Side-chain swaps in a nanobody against polyhydroxyalkanoic acid synthase

Target, a bacterial polyhydroxyalkanoic acid synthase or possibly one domain of it: MHIQVPYKHSKDKLDAYNKTKSIITSDYFNQWDVEVEIECAEEHPRIIVQGSGFRLQVNFEETSCEAYLELGLKYKLFQGIIEKKITNELSRKL

Starting nanobody binder, numbered sequentially along the chain like the target: QVQLQESGGGLVQPGGSLRLSCAASGSISSIDVMGWYRQTPGNQRELVATISDGGSTLYADSLKGRFTISRENAENTVYLQMNSLKPEDTAIYYCKYAQPVGLLGILEYWGQGTQVTVSS

The two are predicted to dock like this:
Amino acid sequence: MHIQVPYKHSKDKLDAYNKTKSIITSDYFNQWDVEVEIECAEEHPRIIVQGSGFRLQVNFEETSCEAYLELGLKYKLFQGIIEKKITNELSRKL
Amino acid sequence: QVQLQESGGGLVQPGGSLRLSCAASGSISSIDVMGWYRQTPGNQRELVATISDGGSTLYADSLKGRFTISRENAENTVYLQMNSLKPEDTAIYYCKYAQPVGLLGILEYWGQGTQVTVSS
């Protein structure tokens, strides 16, 4: 699943990356008992979140962030609402 | 907090039918999924069927055609119609209620289980 979010509140891709990095932390997911491994690569820039049953990759392009989401069976039942929640959160912050 | 009350299990002969019911109460979400899982000793719980608030269903491939899940939204009750029962369908059947929370959180609630035994 691919989500594209144009920047509205970010100066450039590095600004969007730094904002997202400060929000998407292990503590952010722990509040819902979701354990994740997070990889942040400033050189792209890119953030990868790997959890049980999902993988989220966010690539920060020149004018938009491009999020790629892979969902296992547990999450597939809620795929539409998850997609909407991610899109809304990114659009509001970036 | 969601409470689940299951009913309808029991002993049946091969080829027989049973209808399981599960009523959910408490903090029910307008967006949720209810379903049935089953478990035999020494094995993990396996999916039988799920149904969303919008009526979308998912079945385990091996059970297609014999089992039908349905839902009555006004009473938050899910049903599992089990036809042409075989001895290998013998298991504890668990009702599950799931609702999304936050960005990627899922709250899951399980019933206590009801025994289904298929034997002559």

Nothing here is measured in an experiment; all structures and binding effects are computational predictions.

1. The first mutant changes the binder's leucine 104 to lysine, in CDR3. In the starting design, which is the incumbent for now, Leu104 lies against target Phe29, Phe54, Tyr75 and Ile82 and makes a backbone hydrogen bond to Tyr75. Computed binding goes down sharply. The mutant has no reliable pose, probably because a charged amine is costly to bury among these hydrophobic side chains.

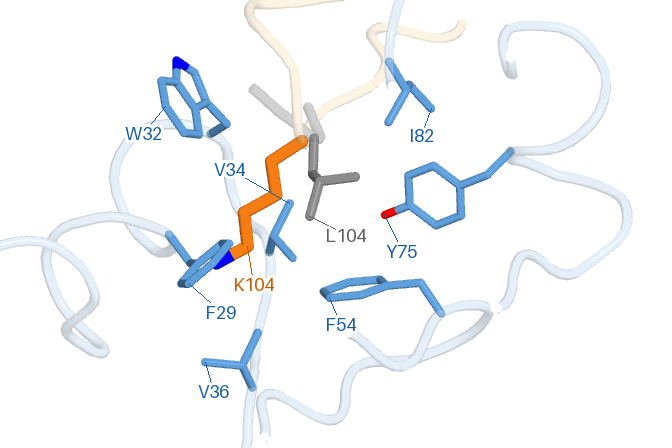
Leucine 104 to lysine, overlaid on the earlier pose near target Phe29, Phe54, Tyr75 and Ile82, with the old side chain gray, the new one orange and target residues blue. Only one of the repeated predictions is pictured each time, with dashes for its possible hydrogen bonds; the description keeps to bonds found in a majority of the models.

2. Next, CDR3 takes the swap glycine 102 to proline. The backbone of Gly102 hydrogen-bonds to target Lys85. Computed binding goes down, and the binder cannot be placed with confidence. Proline's ring restricts the backbone and may keep the loop from adopting the shape it needs.

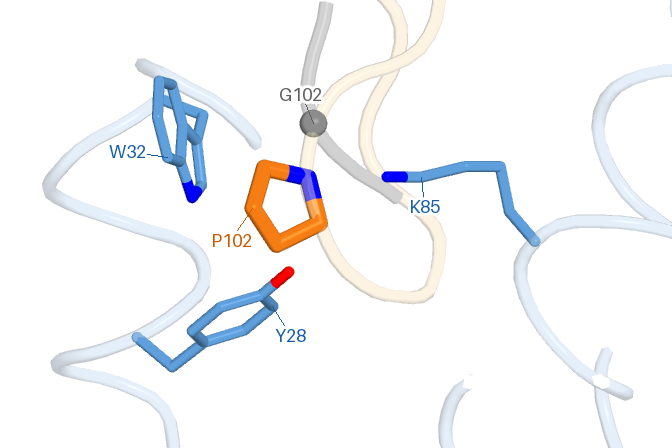
Glycine 102 to proline, with target Tyr28, Trp32 and Lys85.

3. This mutant combines aspartate 32 to leucine in CDR1 with leucine 58 to histidine in CDR2. Asp32 only grazes target Phe78, while Leu58 rests on target Leu73. With the pair, computed binding goes down and the pose becomes uncertain. A polar ring may be a poor partner for Leu73, but the effects of the two swaps cannot be separated.

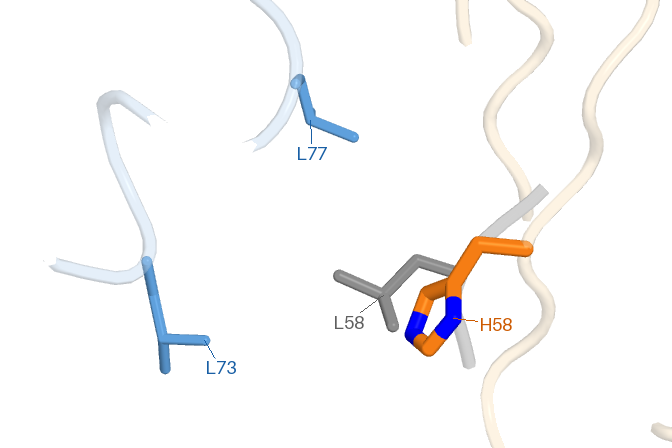
Leucine 58 to histidine, beside target Leu73 and Leu77.

4. The swap is leucine 104 to asparagine, at the CDR3 position that contacts target Phe29, Phe54, Tyr75 and Ile82. Computed binding goes down, with no dependable pose. Asparagine is close to leucine in size and has no charge, so burying a polar group seems to be enough to spoil this site.

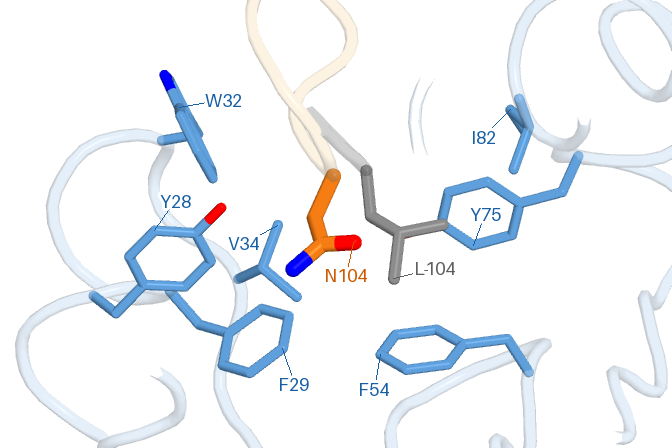
Leucine 104 to asparagine, superimposed on the earlier pose among target Phe29, Phe54, Tyr75 and Ile82.

5. Here the binder changes glycine 102 to aspartate, where the backbone bonds to target Lys85. The result is that computed binding goes down. No trustworthy pose emerges to show whether the acid reaches the lysine. A carboxylate may be hard to accommodate so close to the target's aromatic Tyr28 and Trp32.

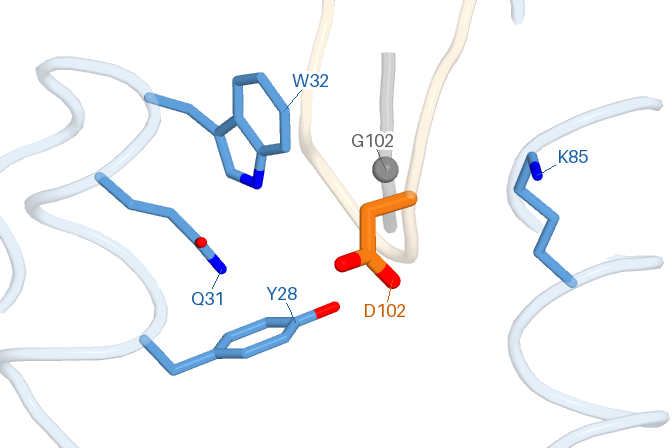
Aspartate in place of glycine 102, with target Tyr28, Gln31, Trp32 and Lys85.

6. Further along CDR3 comes glycine 105 to isoleucine. Gly105 makes only glancing contact with target Trp32 and Val34. Computed binding goes up by a large margin, and this mutant becomes the incumbent. Ile105 nestles against target Tyr28, Phe29, Trp32 and Val34, apparently filling hydrophobic space that glycine leaves empty.

The neighboring residues adjust. Binder Leu103 gains a backbone hydrogen bond to target Tyr28, and binder Leu104 trades target Ile82 for Leu56 and Ile86. The backbone bonds from Gly102 to target Lys85 and from Leu104 to target Tyr75 disappear, a loss that the added packing seems to outweigh.

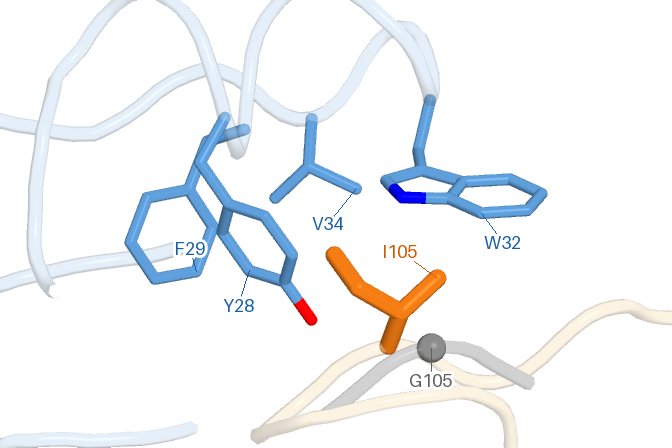
Glycine 105 to isoleucine, among target Tyr28, Phe29, Trp32 and Val34.

7. With Ile105 carried forward, the next swap is glutamate 108 to aspartate. Glu108, in CDR3, leans on target Lys74 and forms a salt bridge with it. Computed binding stays about level, so the incumbent keeps glutamate. Asp108 loses the packing but holds the salt bridge, which suggests that either acid can serve here.

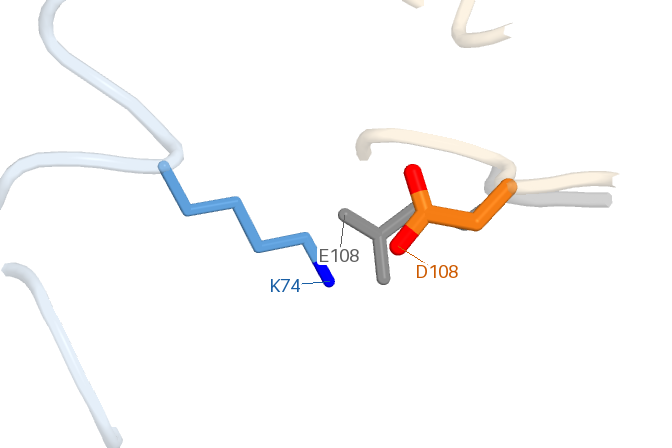
Glutamate 108 to aspartate, next to target Lys74.

8. Two swaps arrive together, aspartate 32 to alanine and leucine 103 to tyrosine. Asp32 brushes target Phe78. Leu103, in CDR3, touches target Tyr28, Lys85, Ile86 and Glu89 and has its backbone bond to Tyr28. Computed binding goes down. Ala32 makes no lasting contact, while Tyr103 gains target Ile23, loses Ile86 and keeps the rest. The larger ring may fit less well than leucine, though removing Asp32 could also be responsible.

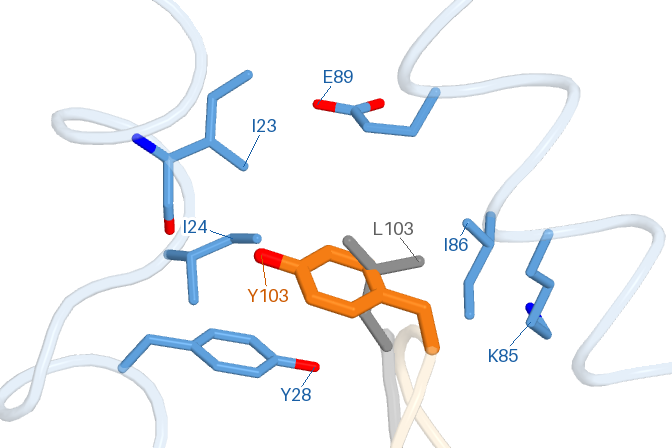
Leucine 103 to tyrosine, with target Ile23, Tyr28, Lys85, Ile86 and Glu89.

9. The mutant changes glycine 102 to alanine. In the incumbent, Gly102 just skims target Tyr28 and Lys85. Computed binding goes up, and Ala102 joins Ile105 in a new incumbent. The alanine sits against target Trp32, and binder Leu104 recovers its backbone bond to target Tyr75. Meanwhile, binder Leu103 stops packing against target Tyr28 and Glu89, and Leu104 leaves target Leu56. A methyl group probably adds a little nonpolar contact and steadies the loop without proline's constraint or aspartate's charge, although those were tried before Ile105 was present.

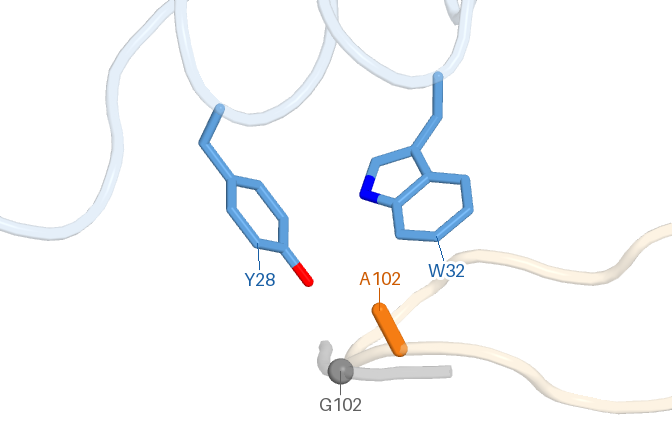
Glycine 102 to alanine, beside target Tyr28 and Trp32.

10. This mutant pairs aspartate 32 to asparagine with isoleucine 106 to leucine. Asp32 is at the fringe of target Phe78, and Ile106, in CDR3, lies across target Lys74, Tyr75 and Phe78. Again computed binding goes up, and both swaps enter the incumbent. Each new residue keeps its predecessor's partners. Elsewhere, binder Leu58 gains target Lys76 and Leu77, while binder Leu104 and Glu108 lose their packing against target Phe29 and Lys74, respectively. The binder may be seated a little differently, but this comparison alone cannot credit either swap.

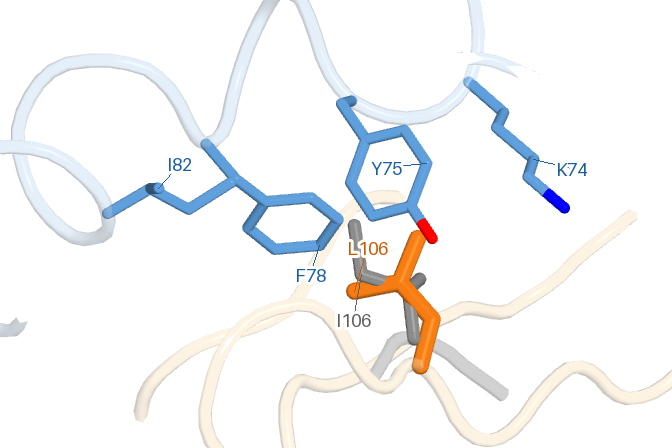
Isoleucine 106 to leucine, with target Lys74, Tyr75, Phe78 and Ile82.

11. In CDR3, the swap is leucine 104 to proline. Leu104 now contacts target Phe54 and Ile82 and bonds through its backbone to target Tyr75. Computed binding goes down steeply, leaving no credible pose. Although proline is nonpolar, it has less reach than leucine, lacks a backbone NH and constrains the loop, any of which could unseat this residue.

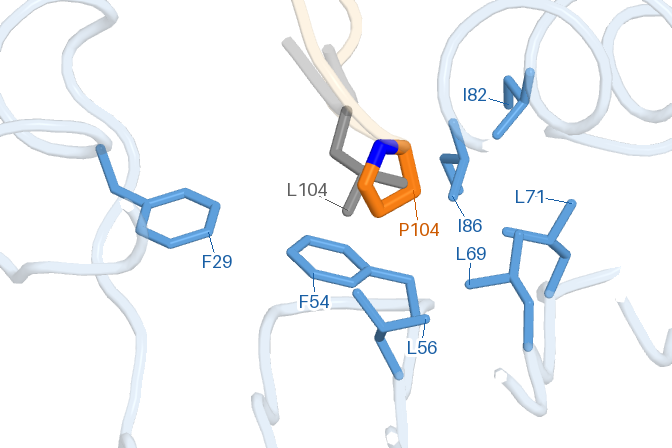
Leucine 104 to proline, near target Phe29, Phe54, Ile82 and Ile86.

12. Changing leucine 106 to isoleucine restores the starting residue while leaving Asn32 in place. Leu106 rests on target Lys74, Tyr75 and Phe78. From this single swap, computed binding goes down a long way. Ile106 touches the same residues, and binder Leu104 regains target Phe29. However, Leu104 loses its backbone bond to target Tyr75, and binder Leu58 loses target Lys76. Isoleucine branches closer to the backbone, which may alter how the loop settles. The result supports leucine as the useful part of mutant 10 and gives no evidence that Asn32 helps.

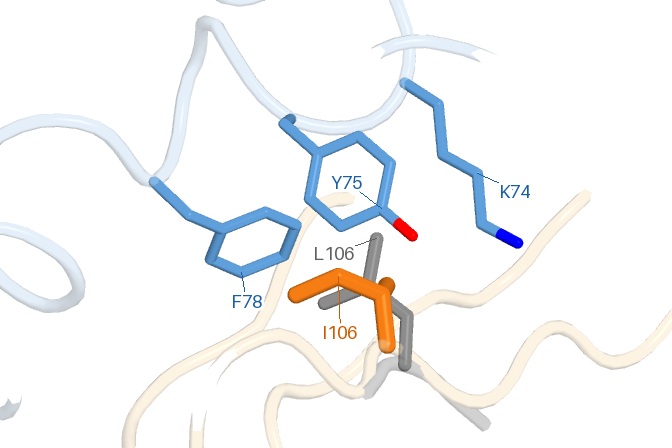
Leucine 106 to isoleucine, against target Lys74, Tyr75 and Phe78.

13. The next mutant changes proline 100 to leucine, at a CDR3 position touching target Phe78. Computed binding is essentially unchanged, and proline stays. Leu100 keeps Phe78 and also reaches target Ile82 and Lys85. The extra contacts bring no predicted gain, perhaps because the loop gives up proline's rigidity in exchange.

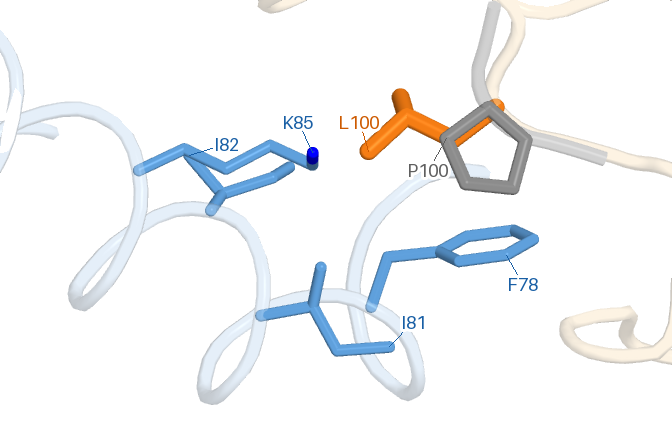
Proline 100 to leucine, with target Phe78, Ile81, Ile82 and Lys85.

14. The swaps are isoleucine 51 to arginine in CDR2 and glutamine 99 to phenylalanine in CDR3. Ile51 scarcely meets target Leu77, and Gln99 is similarly marginal at target Phe78. Computed binding goes down heavily. The binder shifts position, and neither new side chain holds a contact with the target. Position 51 usually faces into a nanobody's own fold, so arginine could disturb the support for the loops, but the phenylalanine may contribute too.

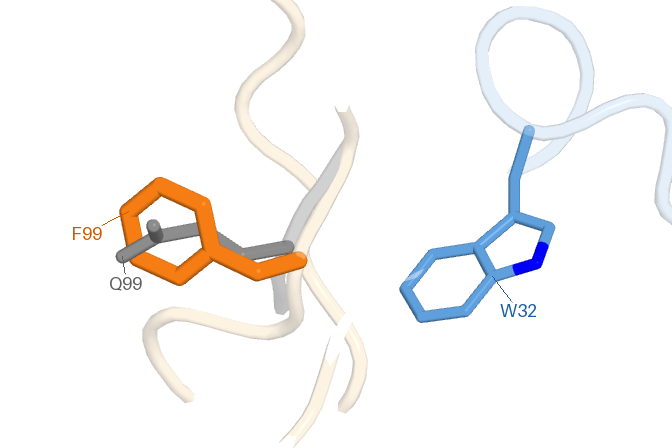
Glutamine 99 to phenylalanine near target Trp32, with the old binder overlaid on the new pose.

15. In CDR2, the mutant changes serine 56 to asparagine. Ser56 lightly brushes target Leu77. Computed binding holds roughly steady, and the swap is not kept. Asn56 is just as peripheral, so this edge position seems to accept either small polar residue.

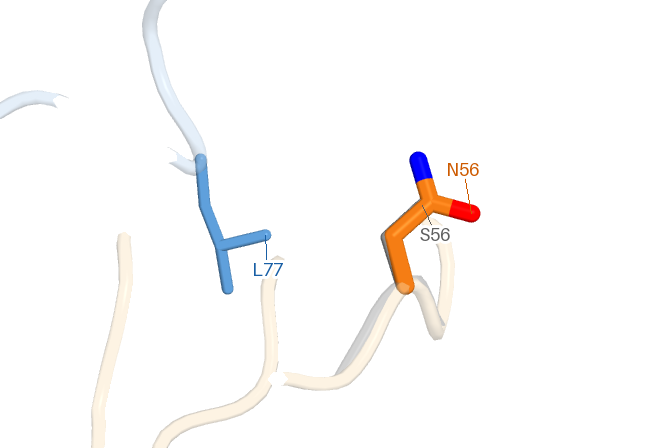
Serine 56 to asparagine, near target Leu77.

16. This mutant joins isoleucine 31 to glycine in CDR1 with alanine 102 to leucine in CDR3. Ile31 covers target Phe78 and Ile81, and Ala102 meets target Trp32. Together they make computed binding go down substantially. Gly31 hardly reaches its former partners, while Leu102 contacts both Tyr28 and Trp32 of the target and binder Pro100 picks up target Ile81. Lost hydrophobic packing at position 31 is a plausible cause, although crowding at 102 cannot be excluded.

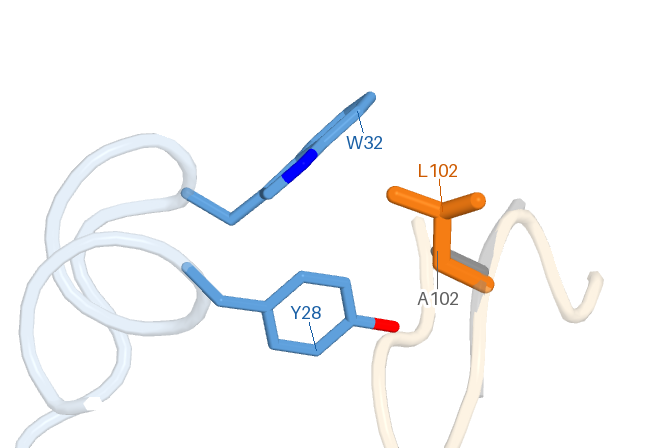
Alanine 102 to leucine, beside target Tyr28 and Trp32.

17. The swap is leucine 58 to tyrosine, where CDR2 presses on target Lys76 and Leu77. Computed binding goes down by a wide margin. Tyr58 only grazes Leu77, and the pose moves. Binder Ile31 loses target Phe78 and framework Leu47 loses target Leu73, while binder Pro100 gains target Ile81 and Lys85. A ring seems to fit this helical surface less well than leucine, which would also be consistent with the histidine in mutant 3.

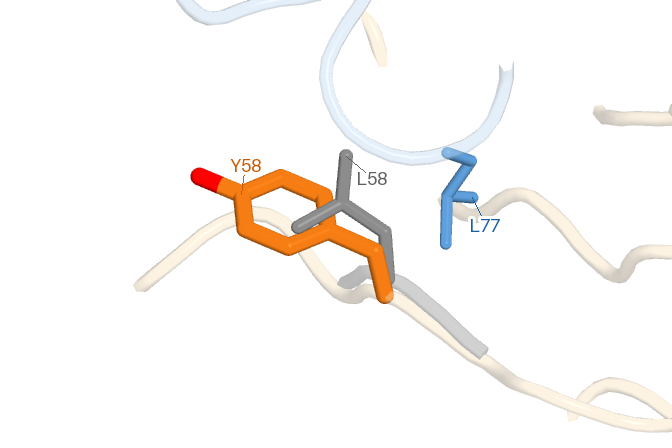
Leucine 58 to tyrosine near target Leu77, with the old binder superimposed on the new pose.

18. CDR3 takes both valine 101 to tyrosine and leucine 104 to isoleucine. Val101 lies on target Trp32, and Leu104 contacts target Phe54 and Ile82 with a backbone bond to Tyr75. Computed binding goes down greatly. Tyr101 stays on Trp32, and Ile104 touches Phe54, Tyr75 and Ile82 but lacks the hydrogen bond. At target Tyr28, binder Leu103 exchanges its backbone bond for packing and binder Ile105 loses contact. Binder Ile31 also leaves target Phe78. Either the added bulk or the altered branching could be distorting the loop.

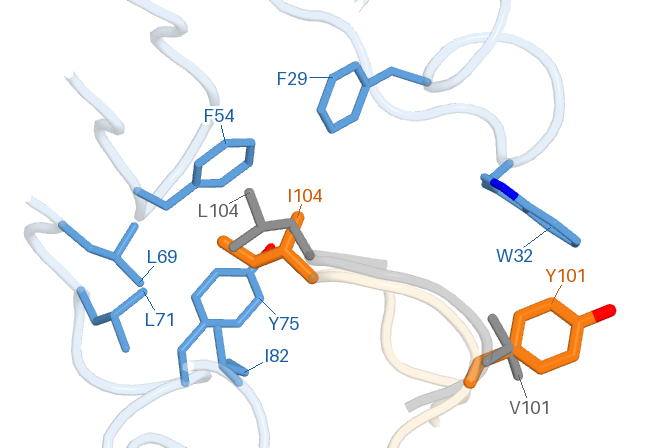
Valine 101 to tyrosine and leucine 104 to isoleucine, with target Trp32, Phe54, Tyr75 and Ile82.

19. Leucine 104 to asparagine is tried again, now in the incumbent, where Leu104 meets target Phe54 and Ile82 and bonds to Tyr75. Computed binding goes down drastically, and no pose is reliable. As in mutant 4, the likely problem is a polar amide in a hydrophobic site, for which the other swaps evidently do not compensate.

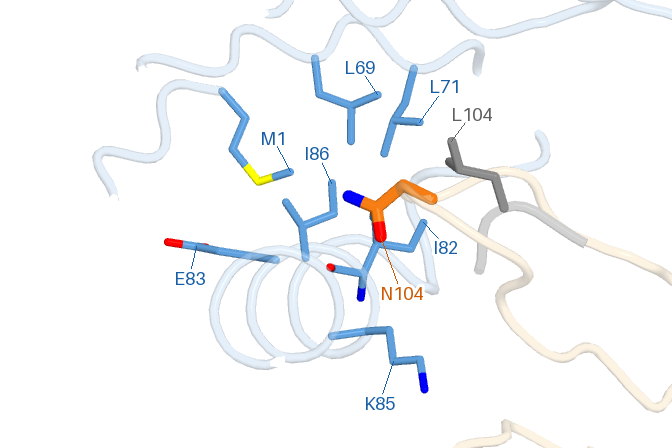
Leucine 104 to asparagine, with target Leu69, Leu71, Ile82 and Ile86.

The best design overall is mutant 10, which carries aspartate 32 to asparagine, glycine 102 to alanine, glycine 105 to isoleucine and isoleucine 106 to leucine. Its computed binding is far above that of the start, and its interface is predicted with confidence.

Final nanobody: QVQLQESGGGLVQPGGSLRLSCAASGSISSINVMGWYRQTPGNQRELVATISDGGSTLYADSLKGRFTISRENAENTVYLQMNSLKPEDTAIYYCKYAQPVALLILLEYWGQGTQVTVSS

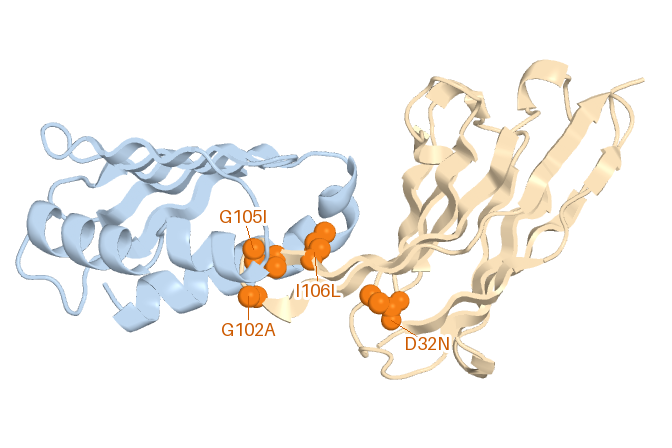
The whole final complex, with the target pale blue, the binder pale orange and the side chains that differ from the start as orange spheres.

Against this target, the predictions favor a hydrophobic CDR3 with closely fitting side chains. Binder position 104 wants leucine, against target Phe54 and Ile82. Position 105 wants a substantial nonpolar residue such as isoleucine to fill the space among target Tyr28, Phe29, Trp32 and Val34, and position 106 prefers leucine along target Lys74, Tyr75 and Phe78. Binder Val101 and a small alanine at 102 cover target Trp32, while binder Leu103 reaches target Ile86. Backbone bonds from Leu103 and Leu104 to target Tyr28 and Tyr75 accompany this packing.

The favored design also keeps nonpolar support on the target's helical face, with binder Ile31, Val33, Ala98 and Pro100 around Phe78, binder Leu58 on Lys76 and Leu77, and binder Leu47 on Leu73. The swaps tried at binder positions 56, 100 and 108 make little predicted difference. The predictions argue against charge, polar amides or proline at 104, proline or aspartate at 102, isoleucine at 106 and tyrosine at 58. They also caution against judging a side chain by its list of partners, since the same partners can go with very different computed binding.